# Side-chain edits in an antibody Fv against a UPF0237 protein

The target was the UPF0237 protein HMPREF9430_00184 from Bacillota.

Target sequence: MRAVITVVGKDKPGILAYIATKCAEREINIVDVTQKVLQDLFTMIMIVEVPSNLENFRKVAYDLESAGDEQHLKVHVMHEDIFNSMHTI

Starting Fv, numbered sequentially along each chain: VH: QVQLVQSGAEVKKPGSSVKVSCKASGGYLFIRHISWVRQAPGQGLEWMGWIYQLLGGINYAQKFQGRVIITADESSNTAYMELNSLKSEDTAVYYCAKNLFGGFYDDDDDDDDDDVIWGQGTMVTVSS VL: DIVLTQTPLSLPVSLGDQASISCRSSQSVQEIEGDILFHWYLQKPGQSPKLLIYKVSNRASGVPDRFSGSGSGTDFTLKISRVEAEDLGVYFCSQLSEKLHVTFGAGTKLELK

In silico complex, binder last:
């Protein structure tokens, strides 16, 4: 199952490595990464594949979001379908 | 703390267009969705659409599809709503609102970036 | 789009009364990522709306515990256990649909008798 992960926070070394490690620990495959730094603000969008265990998606999302909080990073995990709904022009 | 400041009141003629600005201070506008909501005199709230520039997302209410253009300028930290082909029934106060959804970002964090914030409103009057 | 029907449209009260406002949706309000994105706003005269209750039952920061929200499916309720003068104004329910469209109820004016 695909998901979109957004990461926002004060720019500092190692943000990508930290989040990617947290994904790897949960067998989440990273399909695409786009990052941008605006002044001192780090922003990143990841397209990922979460293992096809539907009952645990919300738990994985919460877990990644909590891991972000430990580093003062705002992490949000959403289903790809929600992300695709944002593009209905 | 994030604040949204909107452009001043406007008086317009039928058939013209209006472009209302919404500038954020104390935070970054483009990392959250910004909605536009209007309120005709003595009436309720009517959602017009939103933009989520970080994710490239944009959405319009069906009623306004084809007449409304919502944009954002990252460098000036400002969102815009343009309403075309104005009619007298478009006379309303127009609000911008940050994070109107509320629920995509857990409010338990006590983080100001997750708060629902409204601009002060911009009165647009359409009259002959 | 989902239509939200508020009742009553006008709710005259005395200070200290209980107040109850109903909001009915034309379709069941679905969960988005495990949450029902159904909110209540209060708009005082001459002011912008302010978030009061989010995700059905959670009070926004600074909202007194005399406010409570409940509901599921198509039926949602806002209750005020003891109305105070600062509670007067217009209450709007709102929802976010699966298409990420927002709709509002027509509003309920809470006013003194």
């Amino acid at each position: 199952m695909r998901a979109v992960i957004t990461v926002v926070g004060k720019d500092k070394p190692g943000i990508l490595a930290y989040i990617a490690t947290k994904c790897a620990e949960r067998e989440i495959n990273i399909v695409d990464v786009t990052q941008k730094v605006l002044q001192d603000l780090f922003t990143m969008i990841m397209i990922v594949e979460v293992p096809s265990n539907l009952e645990n998606f919300r738990k994985v999302a919460y877990d990644l979001e909590s891991a972000g909080d430990e580093q003062h990073l705002k992490v949000h995990v959403m289903h790809e379908d929600i992300f695709n709904s944002m593009h209905t022009i | 703390q994030v604040q949204l400041v909107q452009s001043g009141a406007e008086v317009k003629k039928p058939g013209s267009s209006v472009k209302v600005s919404c500038k954020a201070s104390g935070g970054y506008l483009f990392i959250r969705h910004i909605s536009w909501v209007r309120q005709a005199p003595g009436q309720g709230l009517e959602w017009m659409g939103w933009i989520y520039q970080l994710l490239g997302g944009i959405n319009y209410a069906q009623k306004f599809q084809g007449r409304v253009i919502i944009t954002a300028d990252e460098s000036s930290n400002t969102a815009y709503m343009e309403l075309n082909s104005l009619k007298s029934e478009d006379t309303a106060v127009y609000y911008c609102a940050k994070n109107l959804f509320g629920g995509f970002y857990d409010d338990d964090d006590d983080d100001d970036d997750d708060d629902v914030i409204w601009g002060q409103g911009t009165m647009v009057t359409v009259s002959s | 789009d989902i239509v939200l029907t508020q009742t009553p449209l006008s709710l005259p009260v005395s200070l200290g009364d209980q107040a109850s406002i109903s909001c009915r949706s034309s379709q069941s309000v679905q969960e988005i990522e495990g949450d029902i994105l159904f909110h209540w706003y209060l708009q005082k005269p001459g002011q912008s709306p302010k978030l009061l209750i989010y995700k059905v039952s959670n009070r926004a920061s600074g909202v007194p515990d005399r406010f409570s929200g409940s509901g599921s499916g198509t039926d949602f309720t806002l209750k005020i256990s003891r109305v105070e003068a600062e509670d007067l104004g217009v209450y709007f329910c709102s929802q976010l649909s699966e298409k990420l469209h927002v709709t509002f109820g027509a509003g309920t004016k809470l006013e003194l008798k």

All structures and binding outcomes were computed predictions, not measurements.

1. Light-chain S97D strengthened predicted binding, and this candidate became the template for further edits. Neither serine nor aspartate at this CDR-L3 position held a steady contact with the target. Light-chain Ile32 and Leu100 lost their packing against target Ile82 and Ser85, respectively, so the contacts did not explain the gain.

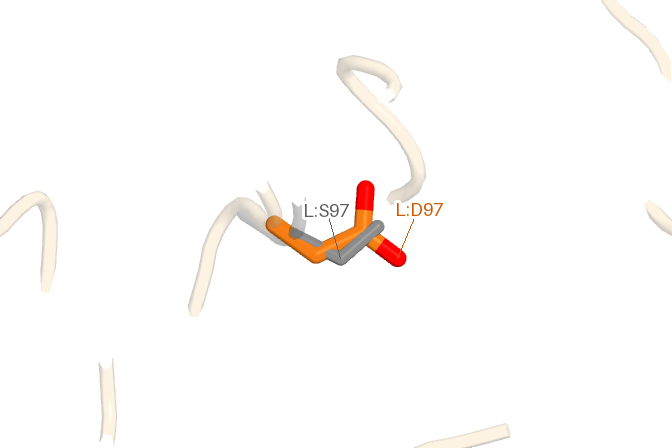
Light-chain S97D, with the old side chain gray and the new one orange; target residues, blue in close-ups, are too distant to appear. The close-ups each come from a single predicted structure, whose polar contacts are dashed; the discussion ignores those that don't recur across predictions.

2. Heavy-chain I31V was disfavored by the calculation. Valine, one carbon smaller, rested against target Val8 from CDR-H1 just as isoleucine had, and heavy-chain Glu74 gained a salt bridge to target Lys36. No lost contact accounted for the setback.

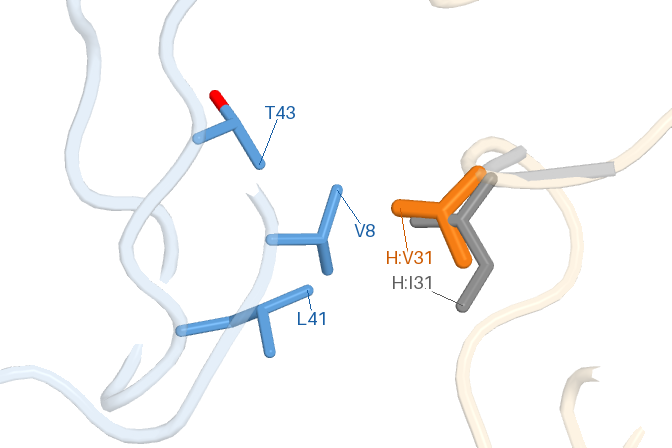
Heavy-chain I31V beside target Val8, Leu41 and Thr43.

3. Heavy-chain L55Q with light-chain E31Q made predicted binding much weaker. The CDR-H2 leucine had nestled among target Thr6, Ile45, Met78, Phe83 and Met86; glutamine hydrogen-bonded to Thr6 but packed only against Phe83. The light-chain edit removed a salt bridge to target Arg58. Either a polar amide in a largely hydrophobic pocket or the missing charge pair could have been responsible.

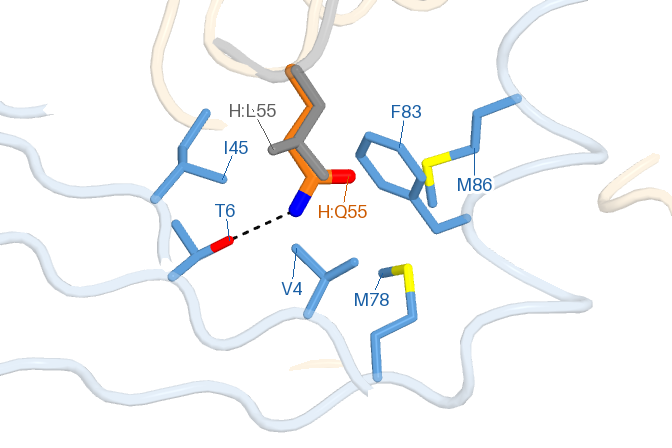
Heavy-chain L55Q among target Val4, Thr6, Ile45, Met78, Phe83 and Met86.

4. Heavy-chain Y28K and G57Y together were strongly disfavored by the calculation. In CDR-H1, Tyr28 had lain against target Gln39 and Leu41 and hydrogen-bonded to the Gln39 backbone, while Gly57 in CDR-H2 had grazed target Met86 and His87. The candidate could not be placed reliably, so lost ring packing and crowding at the former glycine remained conjectures.

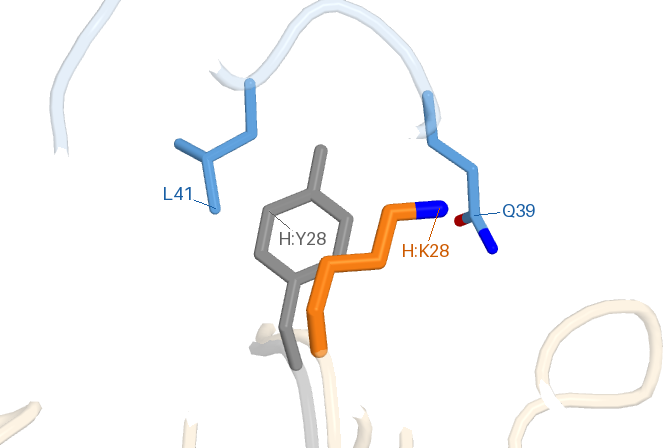
Heavy-chain Y28K, laid onto the template's pose, with target Gln39 and Leu41.

5. Pairing heavy-chain Y28K with W50I also gave much weaker predicted binding. Two aromatic rings were removed, that of Tyr28 and that of Trp50, which had met target Met86 from CDR-H2. Again no dependable pose emerged. The shared Y28K edit was a natural suspect, but it was never tested alone.

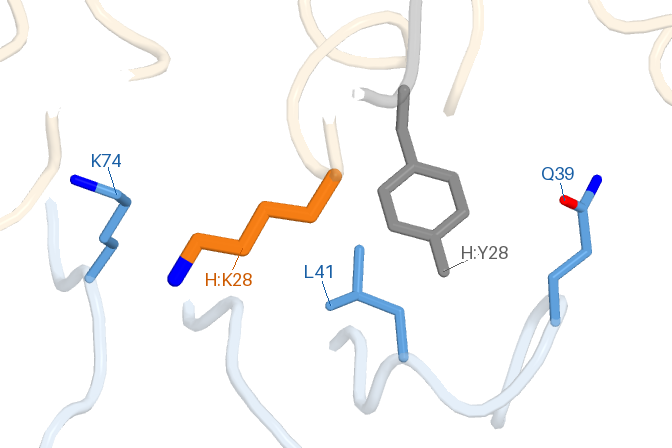
Heavy-chain Y28K, superimposed on the template's pose, with target Gln39, Leu41 and Lys74.

6. Heavy-chain F104W left predicted binding about the same, and the template was retained. The CDR-H3 phenylalanine had packed against target His76 and made a backbone hydrogen bond to it. Tryptophan lost that bond but extended the packing to target Ile82 and Met86, perhaps an even exchange.

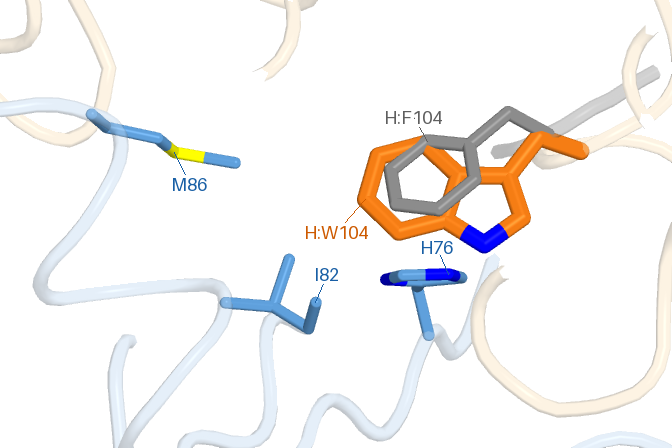
Heavy-chain F104W with target His76, Ile82 and Met86.

7. The calculation favored heavy-chain F30Y with I58K, and both entered the template. In CDR-H1, Tyr30 kept the contact with target Leu38 but not Leu41. In CDR-H2, Lys58 preserved the backbone hydrogen bond to target Met86 and the packing against Ile89. Elsewhere, heavy-chain Glu74 gained a salt bridge to target Lys36, and heavy-chain Phe104 reached Met86 while losing its hydrogen bond to target His76. Neither edit could be credited separately.

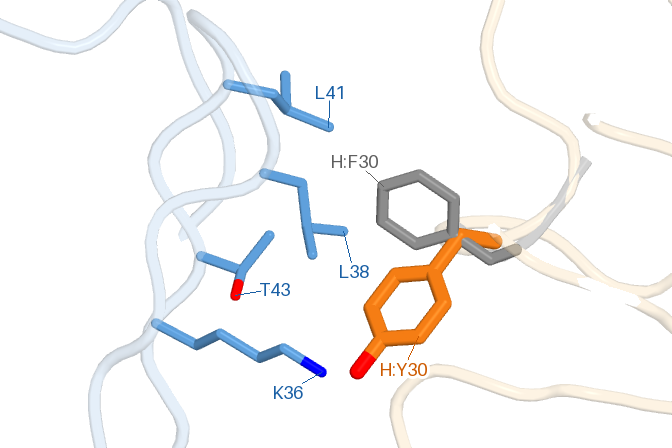
Heavy-chain F30Y beside target Lys36, Leu38, Leu41 and Thr43.

8. With heavy-chain L55M and D114E, predicted binding was weaker. Methionine kept most of the leucine's contacts, but both it and heavy-chain Leu54 lost touch with target Ile45, suggesting that an unbranched side chain fitted less well. In CDR-H3, glutamate did not maintain the aspartate's salt bridge to target Lys74, a second possible cost.

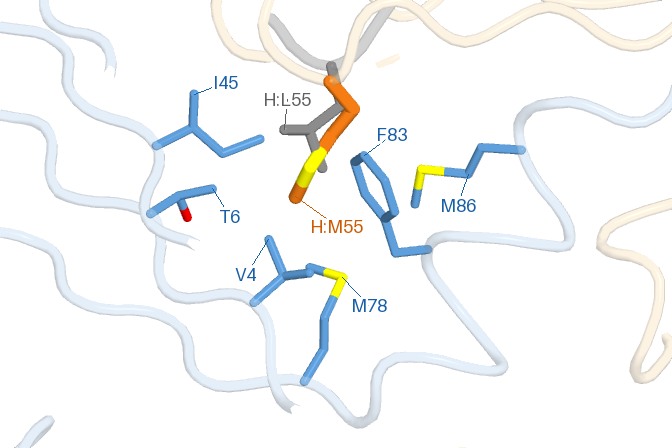
Heavy-chain L55M among target Val4, Thr6, Ile45, Met78, Phe83 and Met86.

9. Heavy-chain F104W, now on the template carrying Tyr30 and Lys58, strengthened predicted binding and was kept. Both rings touched target His76, Ile82 and Met86, though the larger indole may have covered them more fully. Heavy-chain Asp109 gained a salt bridge to target Lys74, while light-chain Glu31 lost one to target Arg58. Unlike in candidate 6, there was no hydrogen bond to His76 to forfeit, which may explain the different result.

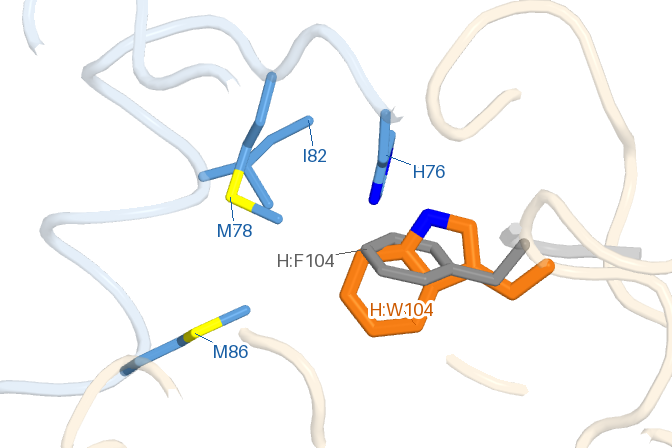
Heavy-chain F104W with target His76, Met78, Ile82 and Met86.

10. Heavy-chain L55H with light-chain E98L was heavily disfavored by the calculation. Histidine lacked the leucine's contact with target Ile45, and heavy-chain Leu54 and Tyr52 came away from target Ile45 and Met86, respectively. The new CDR-L3 leucine made a backbone hydrogen bond to target Ser85, which glutamate had only brushed. A polar ring probably suited the hydrophobic pocket poorly, although the edits were not separated.

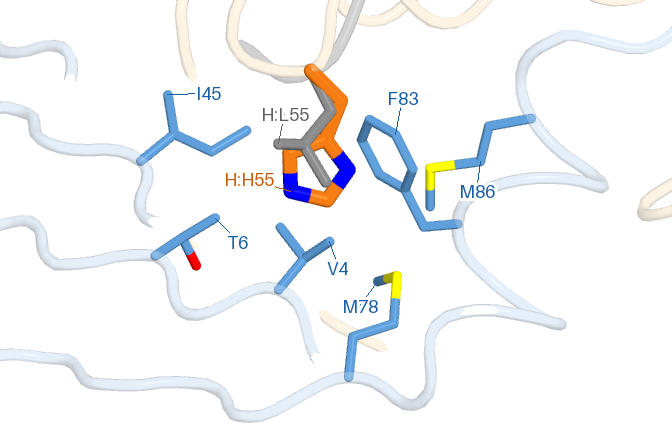
Heavy-chain L55H among target Val4, Thr6, Ile45, Met78, Phe83 and Met86.

11. Heavy-chain G102P and Y105D, both in CDR-H3, weakened predicted binding. Position 102 had no stable target contact before or after. Tyr105 had lain against target Val75 and His76 and hydrogen-bonded to the Val75 backbone, whereas aspartate scarcely reached His76. Heavy-chain Trp104 and light-chain Glu33 also stopped packing against that histidine. Proline's rigidity, or more charge in an already acidic loop, may have disturbed these neighbors.

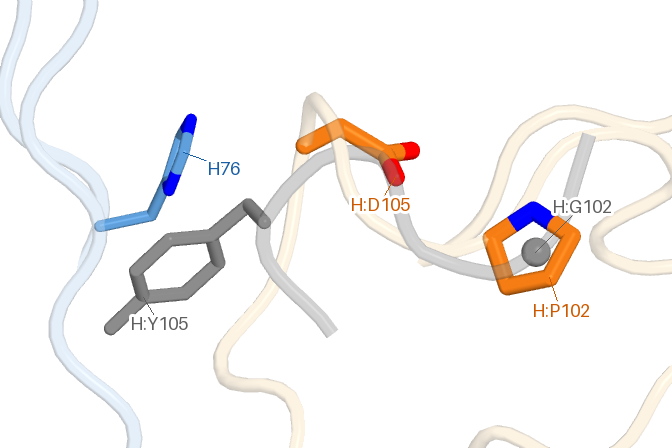
Heavy-chain Y105D and G102P near target His76, with the template laid onto the candidate's pose.

12. The calculation disfavored light-chain L100W. Tryptophan retained the CDR-L3 leucine's contacts with target Ser85 and Met86, adding packing against Ile82 and a hydrogen bond to Ser85. However, heavy-chain Tyr52 and Leu55 lost their hold on Met86, and the heavy-chain Asp109 salt bridge disappeared. The bulky ring seemed to gain contacts at its neighbors' expense.

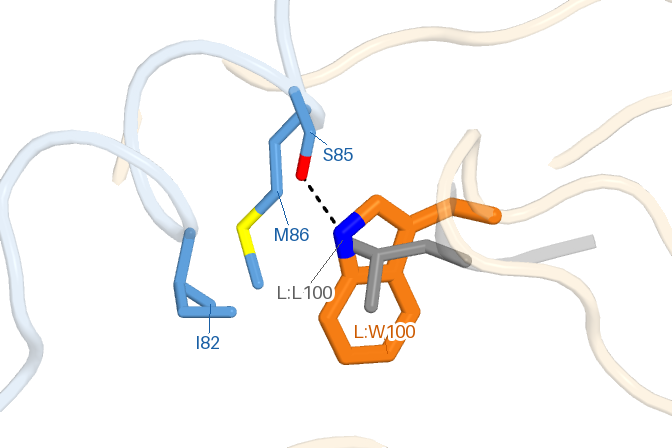
Light-chain L100W beside target Ile82, Ser85 and Met86.

13. Heavy-chain D114R made little difference to predicted binding and was not kept. Reversing the charge removed this position's salt bridge to target Lys74, and the bridge from heavy-chain Asp109 went too. These pairs apparently contributed little, as is common when water competes for charged groups.

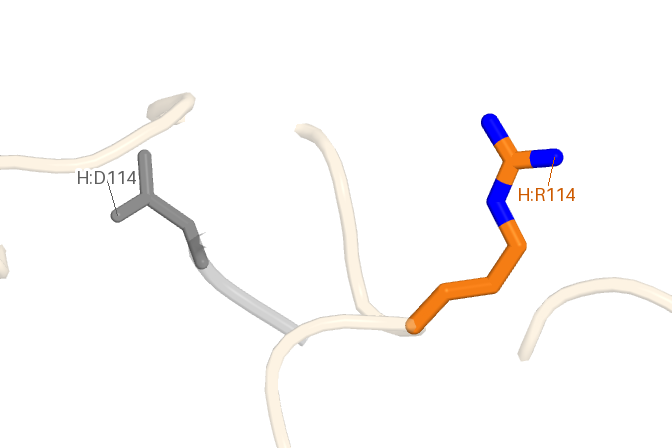
Heavy-chain D114R, with the template laid onto the candidate's pose and no target residue near enough to draw.

14. After heavy-chain Y105I, predicted binding was essentially unchanged, and the template stood. Isoleucine kept none of the tyrosine's contacts with target Val75 and His76. They therefore seemed dispensable, suggesting that candidate 11 had suffered from the proline or the added charge more than from losing the ring.

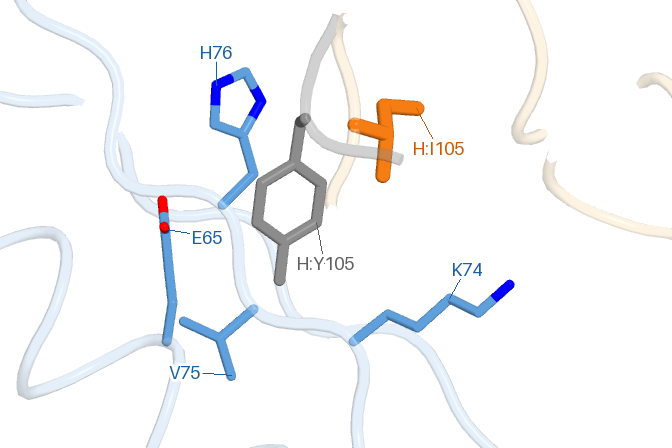
Heavy-chain Y105I with target Glu65, Lys74, Val75 and His76.

15. Heavy-chain D114E alone was neither favored nor disfavored by the calculation and was not adopted. The longer acid only skimmed target Lys74, where aspartate had formed a salt bridge. This pointed to heavy-chain L55M as the likelier liability in candidate 8, although the template had since changed.

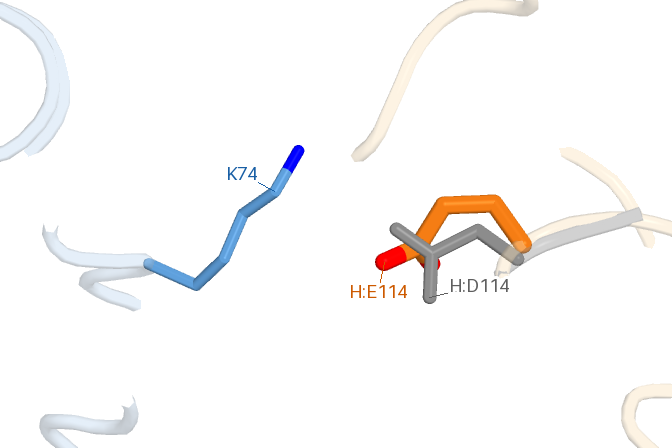
Heavy-chain D114E near target Lys74.

16. Heavy-chain W104L combined with light-chain K99S gave weaker predicted binding. Leucine held none of the indole's contacts with target His76, Ile82 and Met86, while lysine and serine in CDR-L3 both made only glancing contact with target Ser85. Loss of the broad aromatic surface was the more plausible cause, though it was not isolated.

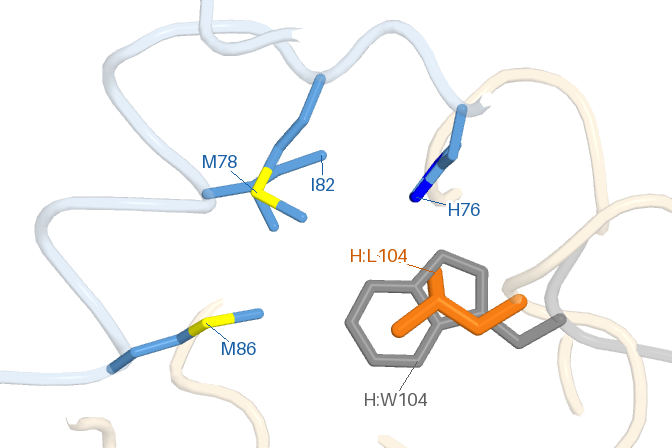
Heavy-chain W104L with target His76, Met78, Ile82 and Met86.

17. Light-chain L100T weakened predicted binding. The smaller, more polar threonine gave up the leucine's packing against target Met86 and hardly reached Ser85. Together with candidate 12, this suggested a site suited to a medium-sized hydrophobic side chain.

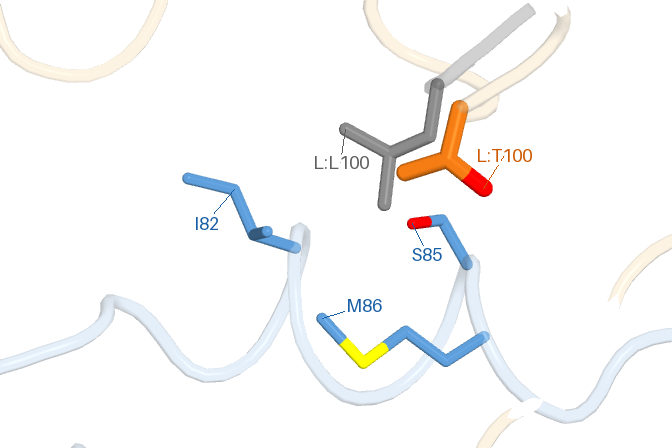
Light-chain L100T beside target Ile82, Ser85 and Met86.

18. Heavy-chain I31V with G56D was favored by the calculation and became the template. Valine matched the isoleucine's packing against target Val8 and Leu41, and aspartate in CDR-H2 kept the glycine's backbone hydrogen bond to target His87. Heavy-chain Glu74 gained contact with target Leu38, while heavy-chain Asp109 lost its salt bridge. Since I31V alone had been disfavored on an earlier template, G56D or the changed background may have mattered, but the contacts offered no clear explanation.

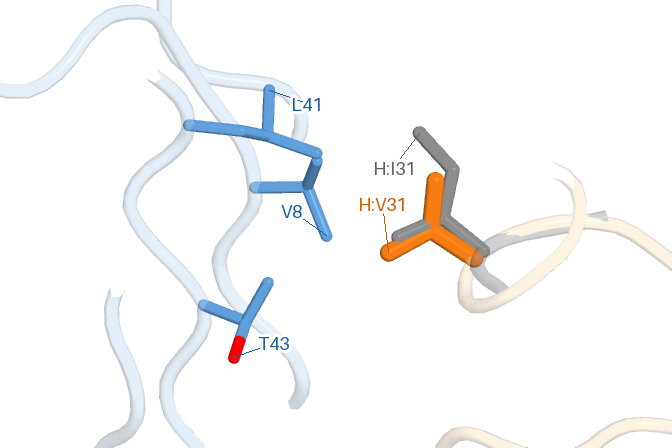
Heavy-chain I31V with target Val8, Leu41 and Thr43.

Candidate 18 was the best overall, with much stronger predicted binding than the starting Fv. It carried light-chain S97D and heavy-chain F30Y, I31V, G56D, I58K and F104W.

Final Fv: VH: QVQLVQSGAEVKKPGSSVKVSCKASGGYLYVRHISWVRQAPGQGLEWMGWIYQLLDGKNYAQKFQGRVIITADESSNTAYMELNSLKSEDTAVYYCAKNLFGGWYDDDDDDDDDDVIWGQGTMVTVSS VL: DIVLTQTPLSLPVSLGDQASISCRSSQSVQEIEGDILFHWYLQKPGQSPKLLIYKVSNRASGVPDRFSGSGSGTDFTLKISRVEAEDLGVYFCSQLDEKLHVTFGAGTKLELK

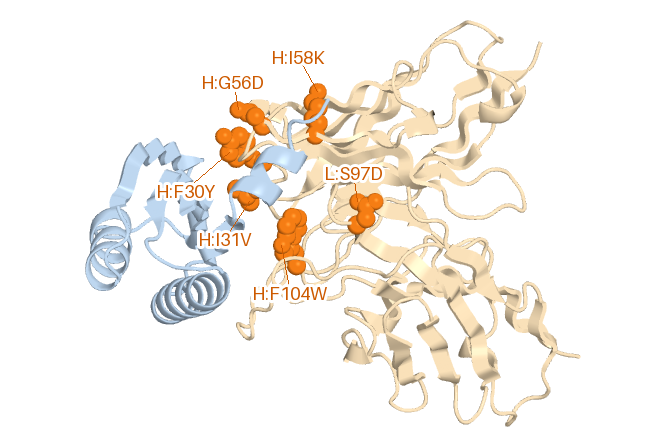
The final complex, with the target pale blue, the binder pale orange and side chains that differ from the start as orange spheres.

The predictions favored a binder that fitted hydrophobic side chains around target Met86 and the nearby strands. Leucine was preferred at heavy-chain 55, where it spanned target Thr6, Ile45, Met78, Phe83 and Met86. A large aromatic suited heavy-chain 104, over target His76, Ile82 and Met86, and a medium-sized leucine suited light-chain 100. The best candidate also retained heavy-chain Trp50 and Tyr52 against Met86, hydrogen bonds from CDR-H2 to target residues 85 to 88, and tyrosines at heavy-chain 28 and 30 against target Leu38.

The calculation disfavored both tryptophan and threonine at light-chain 100. It also disfavored candidates with polar or unbranched side chains at heavy-chain 55, or without the rings at heavy-chain 28, 50 or 104, although that evidence came from paired edits. The salt bridge from heavy-chain 114 and the ring at heavy-chain 105 appeared optional. Across these candidates, predicted binding seemed to depend more on well-fitted nonpolar packing than on charge pairing with target Lys74.